Mutating a minibinder against the chaperone SecB

A phenylalanine in a loop near the end of the target chain marks one edge of this binding site, which otherwise runs largely along β-strands. The target is the protein-export chaperone SecB from Eisenbergiella, and the binder is an 85-residue minibinder. All structures here were modelled, so every effect on binding is a prediction and none is a measurement.

Target sequence: MEKFSLDNVNTTEVHIINNQEINGEQLILSISKKFQRNDNHIFEGVSSAEMYIINEDSFDINQRTFYVKITIKGLFSSTVPLHTVSDETLDDVITRELFPYLRACMASTMASAGLPQYLIPTSLIPSFSD

Starting binder: MTAKKLLEAYKKVPGLHIGYEDDVKKMPDAEVDIDAELSYFEEYGVYRLRYEFRFYDKKTDTRLYESQYINSKDKKLLEKYKEVQ

Structure prediction before any mutation:
Amino acid sequence: MEKFSLDNVNTTEVHIINNQEINGEQLILSISKKFQRNDNHIFEGVSSAEMYIINEDSFDINQRTFYVKITIKGLFSSTVPLHTVSDETLDDVITRELFPYLRACMASTMASAGLPQYLIPTSLIPSFSD
Amino acid sequence: MTAKKLLEAYKKVPGLHIGYEDDVKKMPDAEVDIDAELSYFEEYGVYRLRYEFRFYDKKTDTRLYESQYINSKDKKLLEKYKEVQ
């Protein structure tokens, strides 16, 4: 029996602005995740990716010529009490279960805007113990 | 250092932000572990600055991790960013 299961997954944000051809110079990729124990058997994970061009004078999404953000939220249940489960284990579960959704959504969102599909490399995902 | 101090430092770097800024603002006392690595990729002729931010808020038992990857031929620019911490 699996100790952890992904009970619900939602794409909570899809944002793309493609007003100018990008050349890749000074492009920032930010990959982030958050997790929280909601009670002793429920935890929540969020995974997000953001891509933008550095050297704009201020960070205002509405004024950018290029911007992409994807956010995936997952609700998980556990058959074991979560106070007995390490942060590293929860981090691994959230990465394993949510990253495929994040990767797929980023690639499809960019393709729908006429850009090359970008498949986020697994090596770029932050880790608890890295 | 604290999340509050990191947010104050990032205000001095135009065009960059913390990806979960609103969440980080809600936990200003969270402890932050920061690693930064500047590398040169000879095959592509670019420098890469990798930031790792690891936040922990004991009050809410919340973990937040963020990796930022900045590629540039301008080493001085990336060194300036690396010193934000």

In the starting model, the binder's third strand paired with the target through backbone hydrogen bonds from R63, Y65, S67, Y69 and N71. Binder Y65 lay against that phenylalanine, target F128, while a binder loop carrying L16, H17 and Y20 covered the neighbouring strands. Each trial added mutations to the incumbent, the best design so far, and was compared with it. Mutations always refer to the binder.

Trial 1. Together, L16I, D23L and Y81R were predicted to weaken binding. I16 gave up the leucine's packing on target I28 and I54, and L23 could not keep the salt bridge to target K34. R81 traded contact with target I54 for a salt bridge to D57, and the binder shifted. The new charge pair apparently did not repay these losses, and the starting design remained the incumbent.

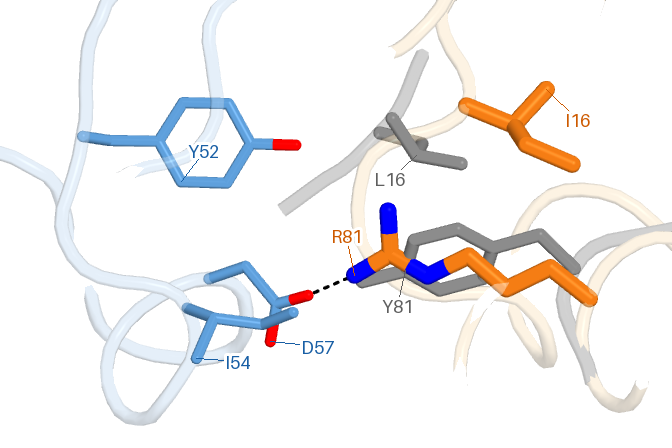
Y81R and L16I near target Y52, I54 and D57, with the old binder laid onto the new pose; old side chains are gray, new ones orange and target residues blue. In every panel, a dashed line is a polar contact in that particular model; only those that persist from model to model count as bonds in the text.

Trial 2. The combination of L16M, Y20V and S67D was predicted to be neutral, and was not kept. Flexible, hydrophobic M16 still reached target I28 and I54. The small V20 only grazed target S32, where tyrosine had covered S32, K33 and S48. D67 lost contact with target P126 but kept its bond to I31, which uses only the backbone.

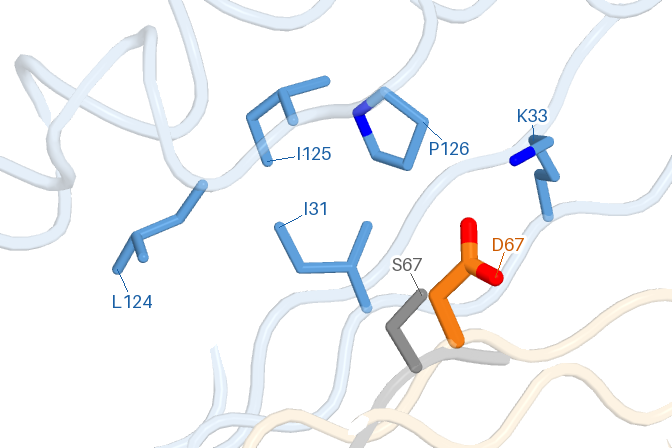
S67D with target I31, K33, L124, I125 and P126.

Trial 3. With T62L and Y81S, predicted binding was essentially unchanged, so the incumbent stayed. The longer L62 touched target Q36 as well as K34, while S81 no longer reached target I54. Either a small gain offset a small loss, or neither contact mattered much.

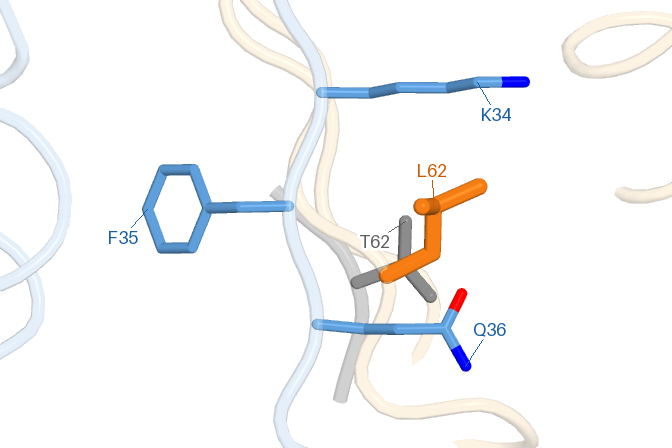
T62L with target K34, F35 and Q36.

Trial 4. E52V with R63K was expected to be a far weaker binder, and no reliable pose emerged. Binder E52 had sat near the like-charged target D130, so removing its charge might have seemed harmless. R63 had packed on target F35 and F128 and formed a salt bridge with D87. Lysine keeps the charge but lacks arginine's flat guanidinium group, although without a pose neither mutation could be blamed.

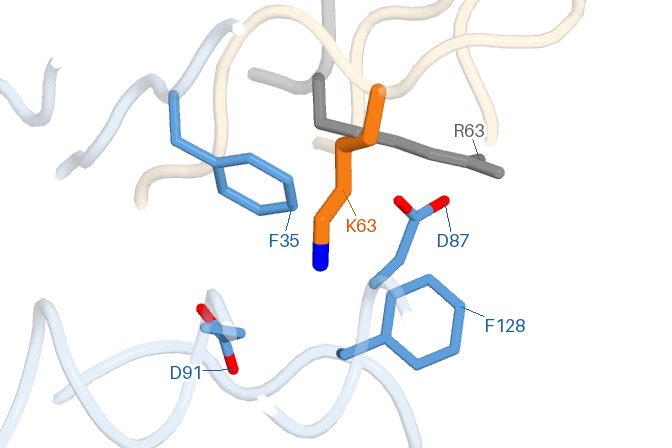
R63K near target F35, D87, D91 and F128, with the variant laid onto the earlier pose.

Trial 5. G19A and Y20F were predicted to strengthen binding greatly, and this design became the incumbent. F20 kept the tyrosine's contacts with target S32, K33 and S48 and added K34 and V46. Shedding the hydroxyl plausibly let the ring settle against valine and the hydrocarbon part of lysine. A19 only brushed target S30, S32 and E50, but may have stiffened the loop, so the credit belonged to the pair.

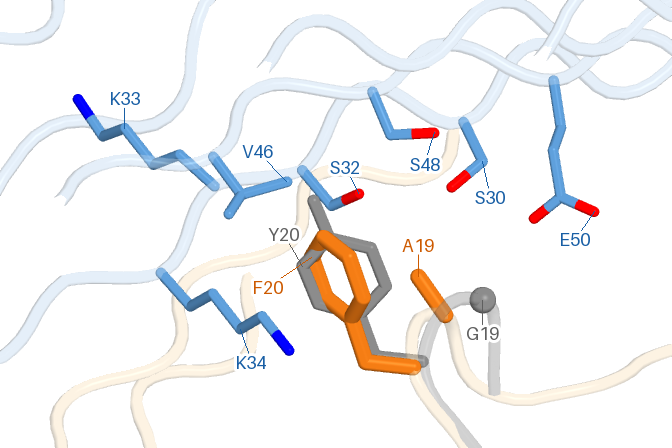
Y20F and G19A with target S30, S32, K33, K34, V46, S48 and E50.

Trial 6. The set G15W, R54Y and R63M was predicted to be strongly deleterious. In the incumbent, the backbone of binder G15 hydrogen-bonded to target R64; W15 packed on target I54 instead. Binder Y54 met target D87, but uncharged M63 lost both the salt bridge to D87 and the backbone pairing with F35. The pose shifted, suggesting that the new packing could not replace those anchors.

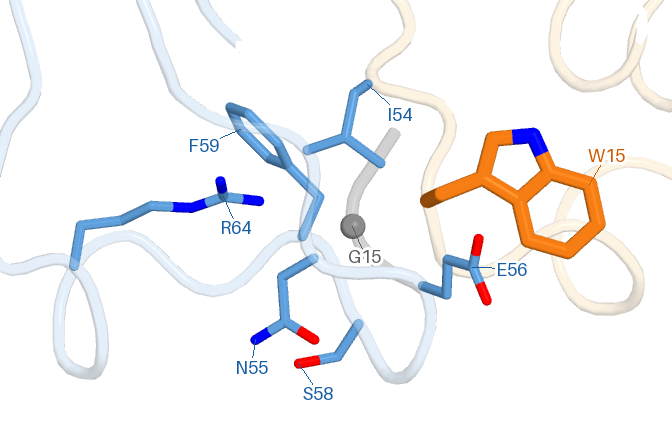
G15W with target I54, N55, E56, S58, F59 and R64.

Trial 7. Carrying Y44D and N71Y, the binder was predicted to bind far more weakly, and it could not be placed with confidence. Binder Y44 had made no lasting target contact, while N71 had paired with target Q26 through its backbone, which tyrosine could in principle also do. The old contacts did not explain the result.

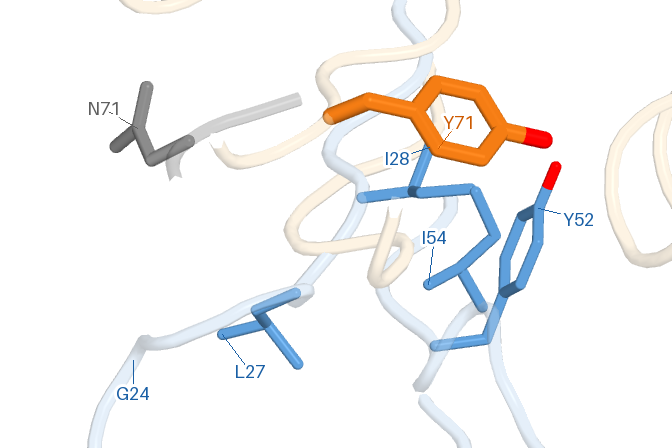
N71Y near target G24, L27, I28, Y52 and I54, with the variant laid onto the earlier pose.

Trial 8. Pairing Y10E with N71Y was also predicted to weaken binding sharply, again with no trustworthy pose. Y10, in the binder's first helix, had no steady contact with the target, so any effect there was probably indirect, perhaps through the fold. N71Y was common to this trial and the previous one, but had not been tested alone.

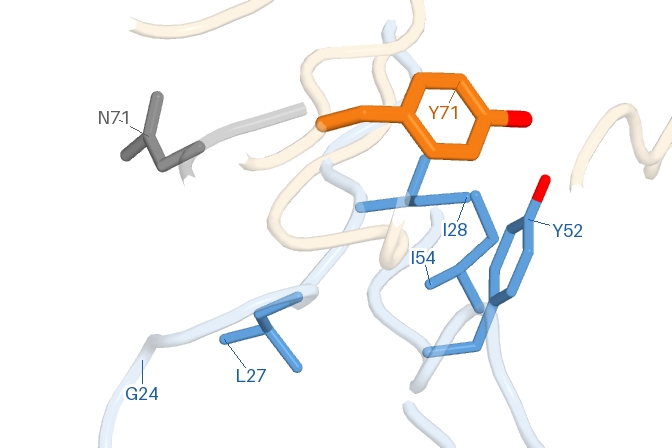
N71Y beside target G24, L27, I28, Y52 and I54, with the variant overlaid on the earlier pose.

Trial 9. D23S plus E66Q was expected to be a weaker binder. Q66 preserved the glutamate's hydrogen bond to target S30 and its packing on S32. S23, short and uncharged, lost the salt bridge to target K34, and binder H17 lost its hydrogen bond to target E50. As in trial 1, removing D23 accompanied a setback, hinting that its charge was useful.

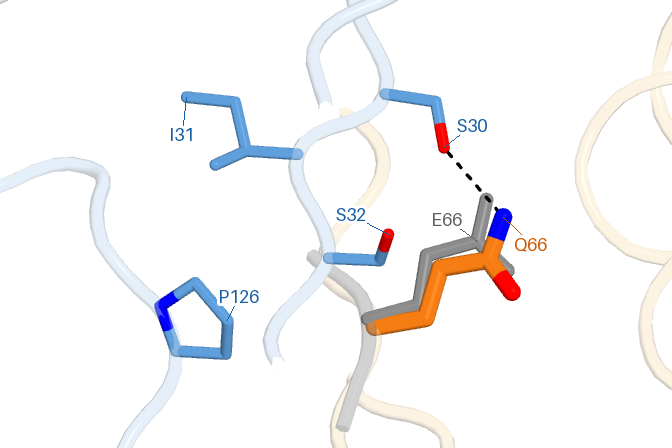
E66Q with target S30, I31, S32 and P126.

Trial 10. F20T and E66N were predicted to be deleterious. N66 hydrogen-bonded to target S30, S32 and the backbone of I31, but T20 merely skimmed S32 and E50 in place of the ring's broad contact. Added polar bonds, which must compete with water, seemed not to make up for the lost packing.

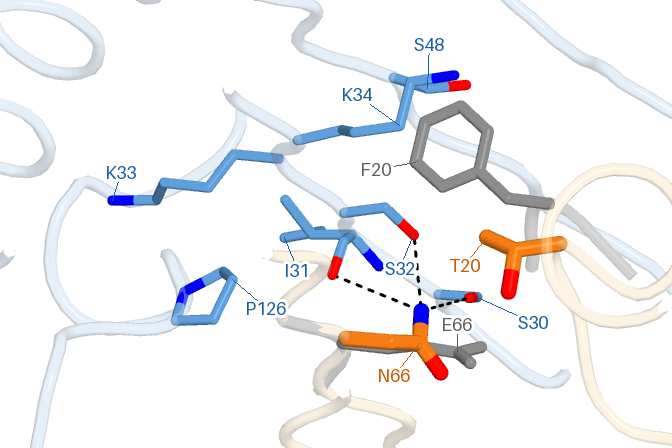
E66N and F20T with target S30, I31, S32, K33, K34, S48 and P126.

Trial 11. Combining G15M, Y65W and Y69R was predicted to weaken binding considerably. W65 kept the tyrosine's partners, including target F35, D91 and F128, and found no new ones. R69 still touched target L124 but lost the hydrogen bond to its backbone. M15 exchanged the bond to target R64 for packing on I54 and D57, while binder I70 left I54. The contacts changed more at 15 and 69, though W65 was not cleared.

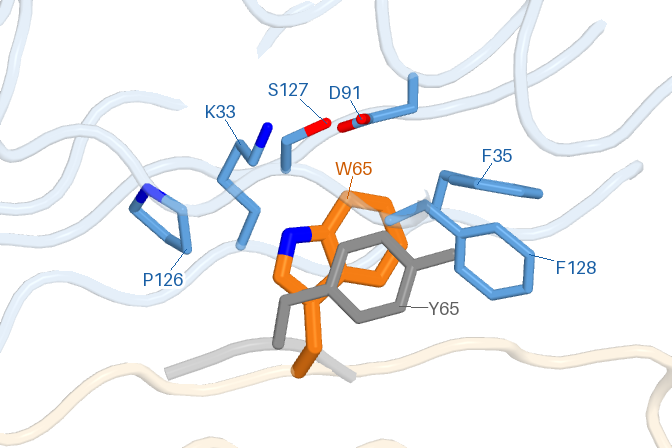
Y65W with target K33, F35, D91, P126, S127 and F128.

Trial 12. After T62S and E66D, the design was predicted to bind more weakly. Binder T62 had only lightly touched target F35 and Q36, so S62 had little to lose. D66, a carbon shorter than glutamate, lost the hydrogen bond to target S30 and the packing on S32. It may have kept the cost of a charge at the interface without the compensating contacts.

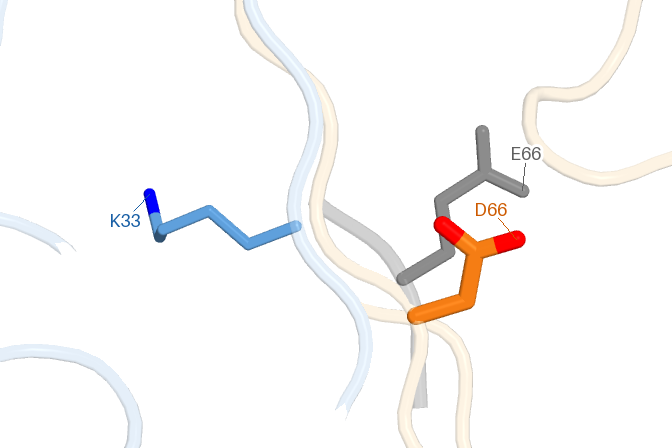
E66D near target K33, with the old binder laid onto the new pose.

Trial 13. G15Q, E52Y and I70W gave what was expected to be a much weaker binder. Q15 lay on target I54, binder Y52 added target D130 to the contact with P126, and W70 kept target I28 and I54 while bonding to the backbone of E25. However, binder F20 withdrew from target K34 and V46. Every replacement of G15 had now accompanied a large drop, suggesting that the loop needed glycine's small size or flexibility.

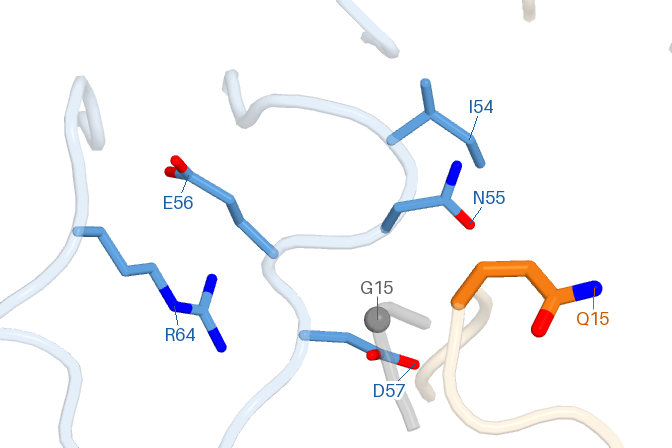
G15Q with target I54, N55, E56, D57 and R64.

Trial 14. The mutations H17G and E52M were predicted to weaken binding. Binder H17 had hydrogen-bonded to target E50 and packed on E50 and Y52, whereas glycine, having no side chain, scarcely met Y52. M52 extended from target P126 to D130, but binder L16 and I70 lost contact with target I28 and I54, respectively. A looser loop was a plausible cause.

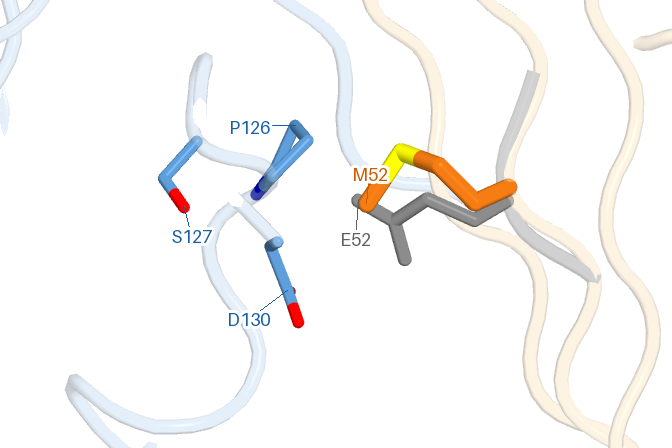
E52M with target P126, S127 and D130.

Trial 15. With both L16G and H17G, the binder was predicted to bind more weakly. G16 abandoned target I28, and G17 made a backbone hydrogen bond to target Y52 in place of the histidine's contacts. The pose moved, and binder F20 left target S48. Adjacent glycines probably made the loop too floppy and too bare to hold its place.

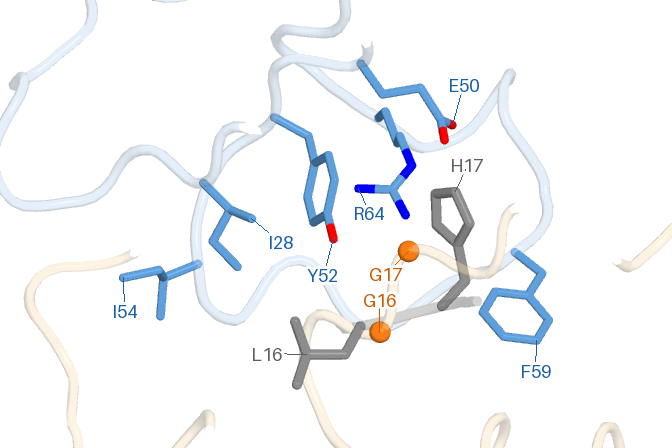
L16G and H17G with target I28, E50, Y52, I54, F59 and R64.

Trial 16. L16D with I70F was predicted to be highly deleterious. D16 moved from target I28 to Y52, bringing a charge to a largely hydrophobic patch. F70 retained target I28 but swapped I54 for S30. The binder shifted and R63 lost its backbone pairing with target F35, so the disturbance reached the far end of the strand.

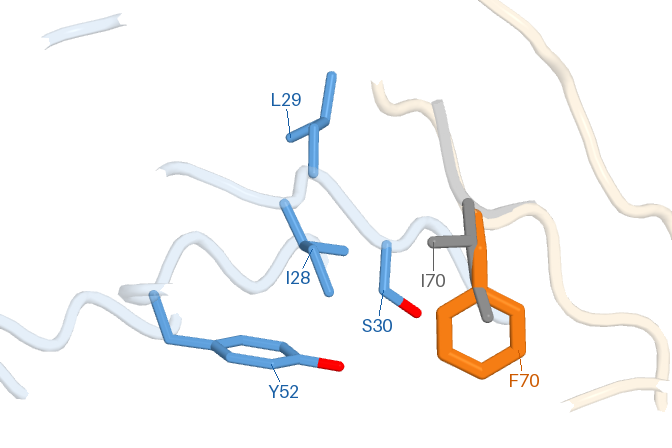
I70F with target I28, L29, S30 and Y52, with the old binder laid onto the new pose.

Trial 17. A variant with L16V, R54L and S72K was expected to be a far weaker binder. V16 lost target I28, as the similarly β-branched isoleucine had. Binder L54 gave up the arginine's faint contacts with target residues 127 to 130, and K72 packed on target I54. These modest changes did not readily explain so large a drop.

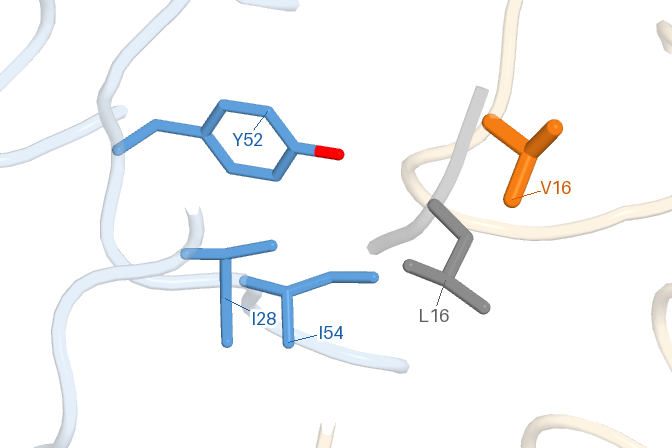
L16V with target I28, Y52 and I54.

Trial 18. Y44D, E66I and N71Y were predicted to strengthen binding, and the design became the incumbent. Neither D44 nor I66 touched the target steadily, and Y71 gave up the backbone bond to target Q26 for slight contact with L27 and L124. Binder Q68 took over the hydrogen bond to target S30, while L16 left target I28 and I70 left I54. Since this differed from trial 7 only by E66I, that mutation made the difference on this background. The contacts did not show why, but isoleucine favors β-strands and may have steadied the binder's own.

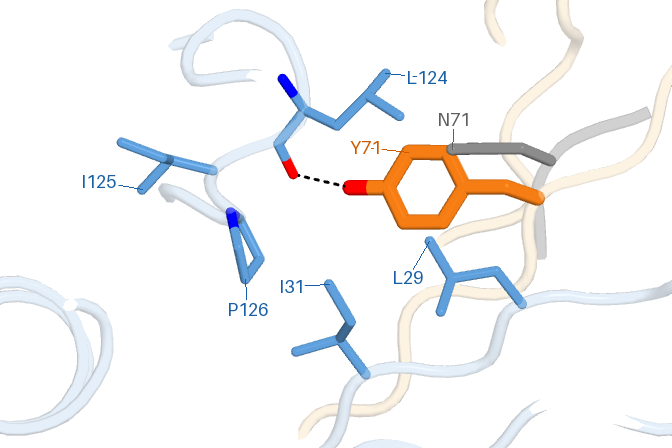
N71Y with target L29, I31, L124, I125 and P126, with the old binder laid onto the new pose.

Trial 19. Adding H17Y, E52Q and Q68Y was predicted to weaken binding greatly, so none was kept. Y17 lost the histidine's packing on target Y52, and Y68 lay on target S30 without the glutamine's hydrogen bond. Binder Q52 gained contact with target P126. The larger rings may have fitted poorly, though their effects were not separated.

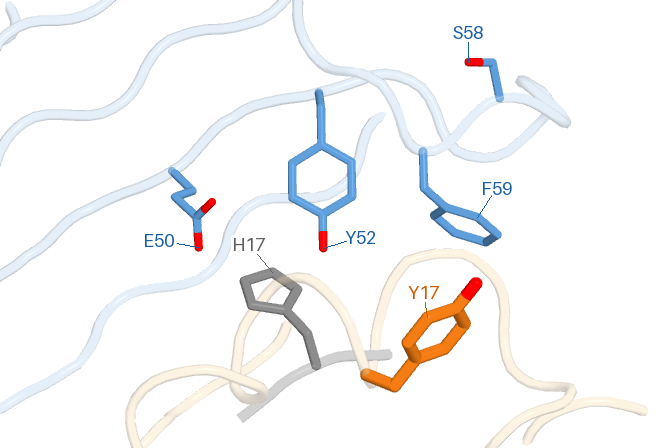
H17Y with target E50, Y52, S58 and F59.

The best design was that of trial 18, carrying G19A, Y20F, Y44D, E66I and N71Y. Its interface was modelled with confidence, and it was predicted to bind far more tightly than the starting design.

Final binder: MTAKKLLEAYKKVPGLHIAFEDDVKKMPDAEVDIDAELSYFEEDGVYRLRYEFRFYDKKTDTRLYISQYIYSKDKKLLEKYKEVQ

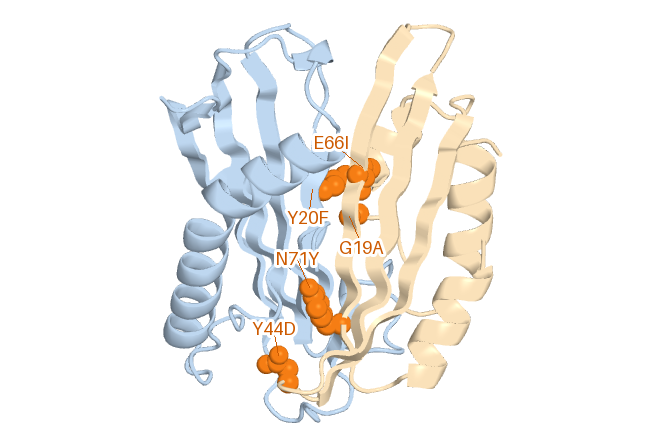
The final complex, with the target pale blue, the binder pale orange and side chains that differ from the start as orange spheres.

For this target, the predictions favor a binder that lays a strand along the site and covers the adjacent surface with a loop. In that loop, they favor phenylalanine at 20, alongside alanine at 19, over target S32 and S48, and histidine at 17 against target Y52. Nearby, an aspartate at binder position 23 suits target K34. Along the binder strand, L64 packs on target K34, aromatic Y65 on F35, D91 and F128, and aliphatic I70 on I28, while Q68 supplies a hydrogen bond to S30. Isoleucine is favored at 66, at least when D44 and Y71 are present.

The predictions argue against giving G15 a large side chain, putting small, charged or β-branched residues at 16, replacing H17, D23 or R63, and placing aromatic rings at 70. Those warnings come from mutations made in groups, so each is tentative. Extra contacts alone were a poor guide, and mutations that fared badly in one combination were favored in another.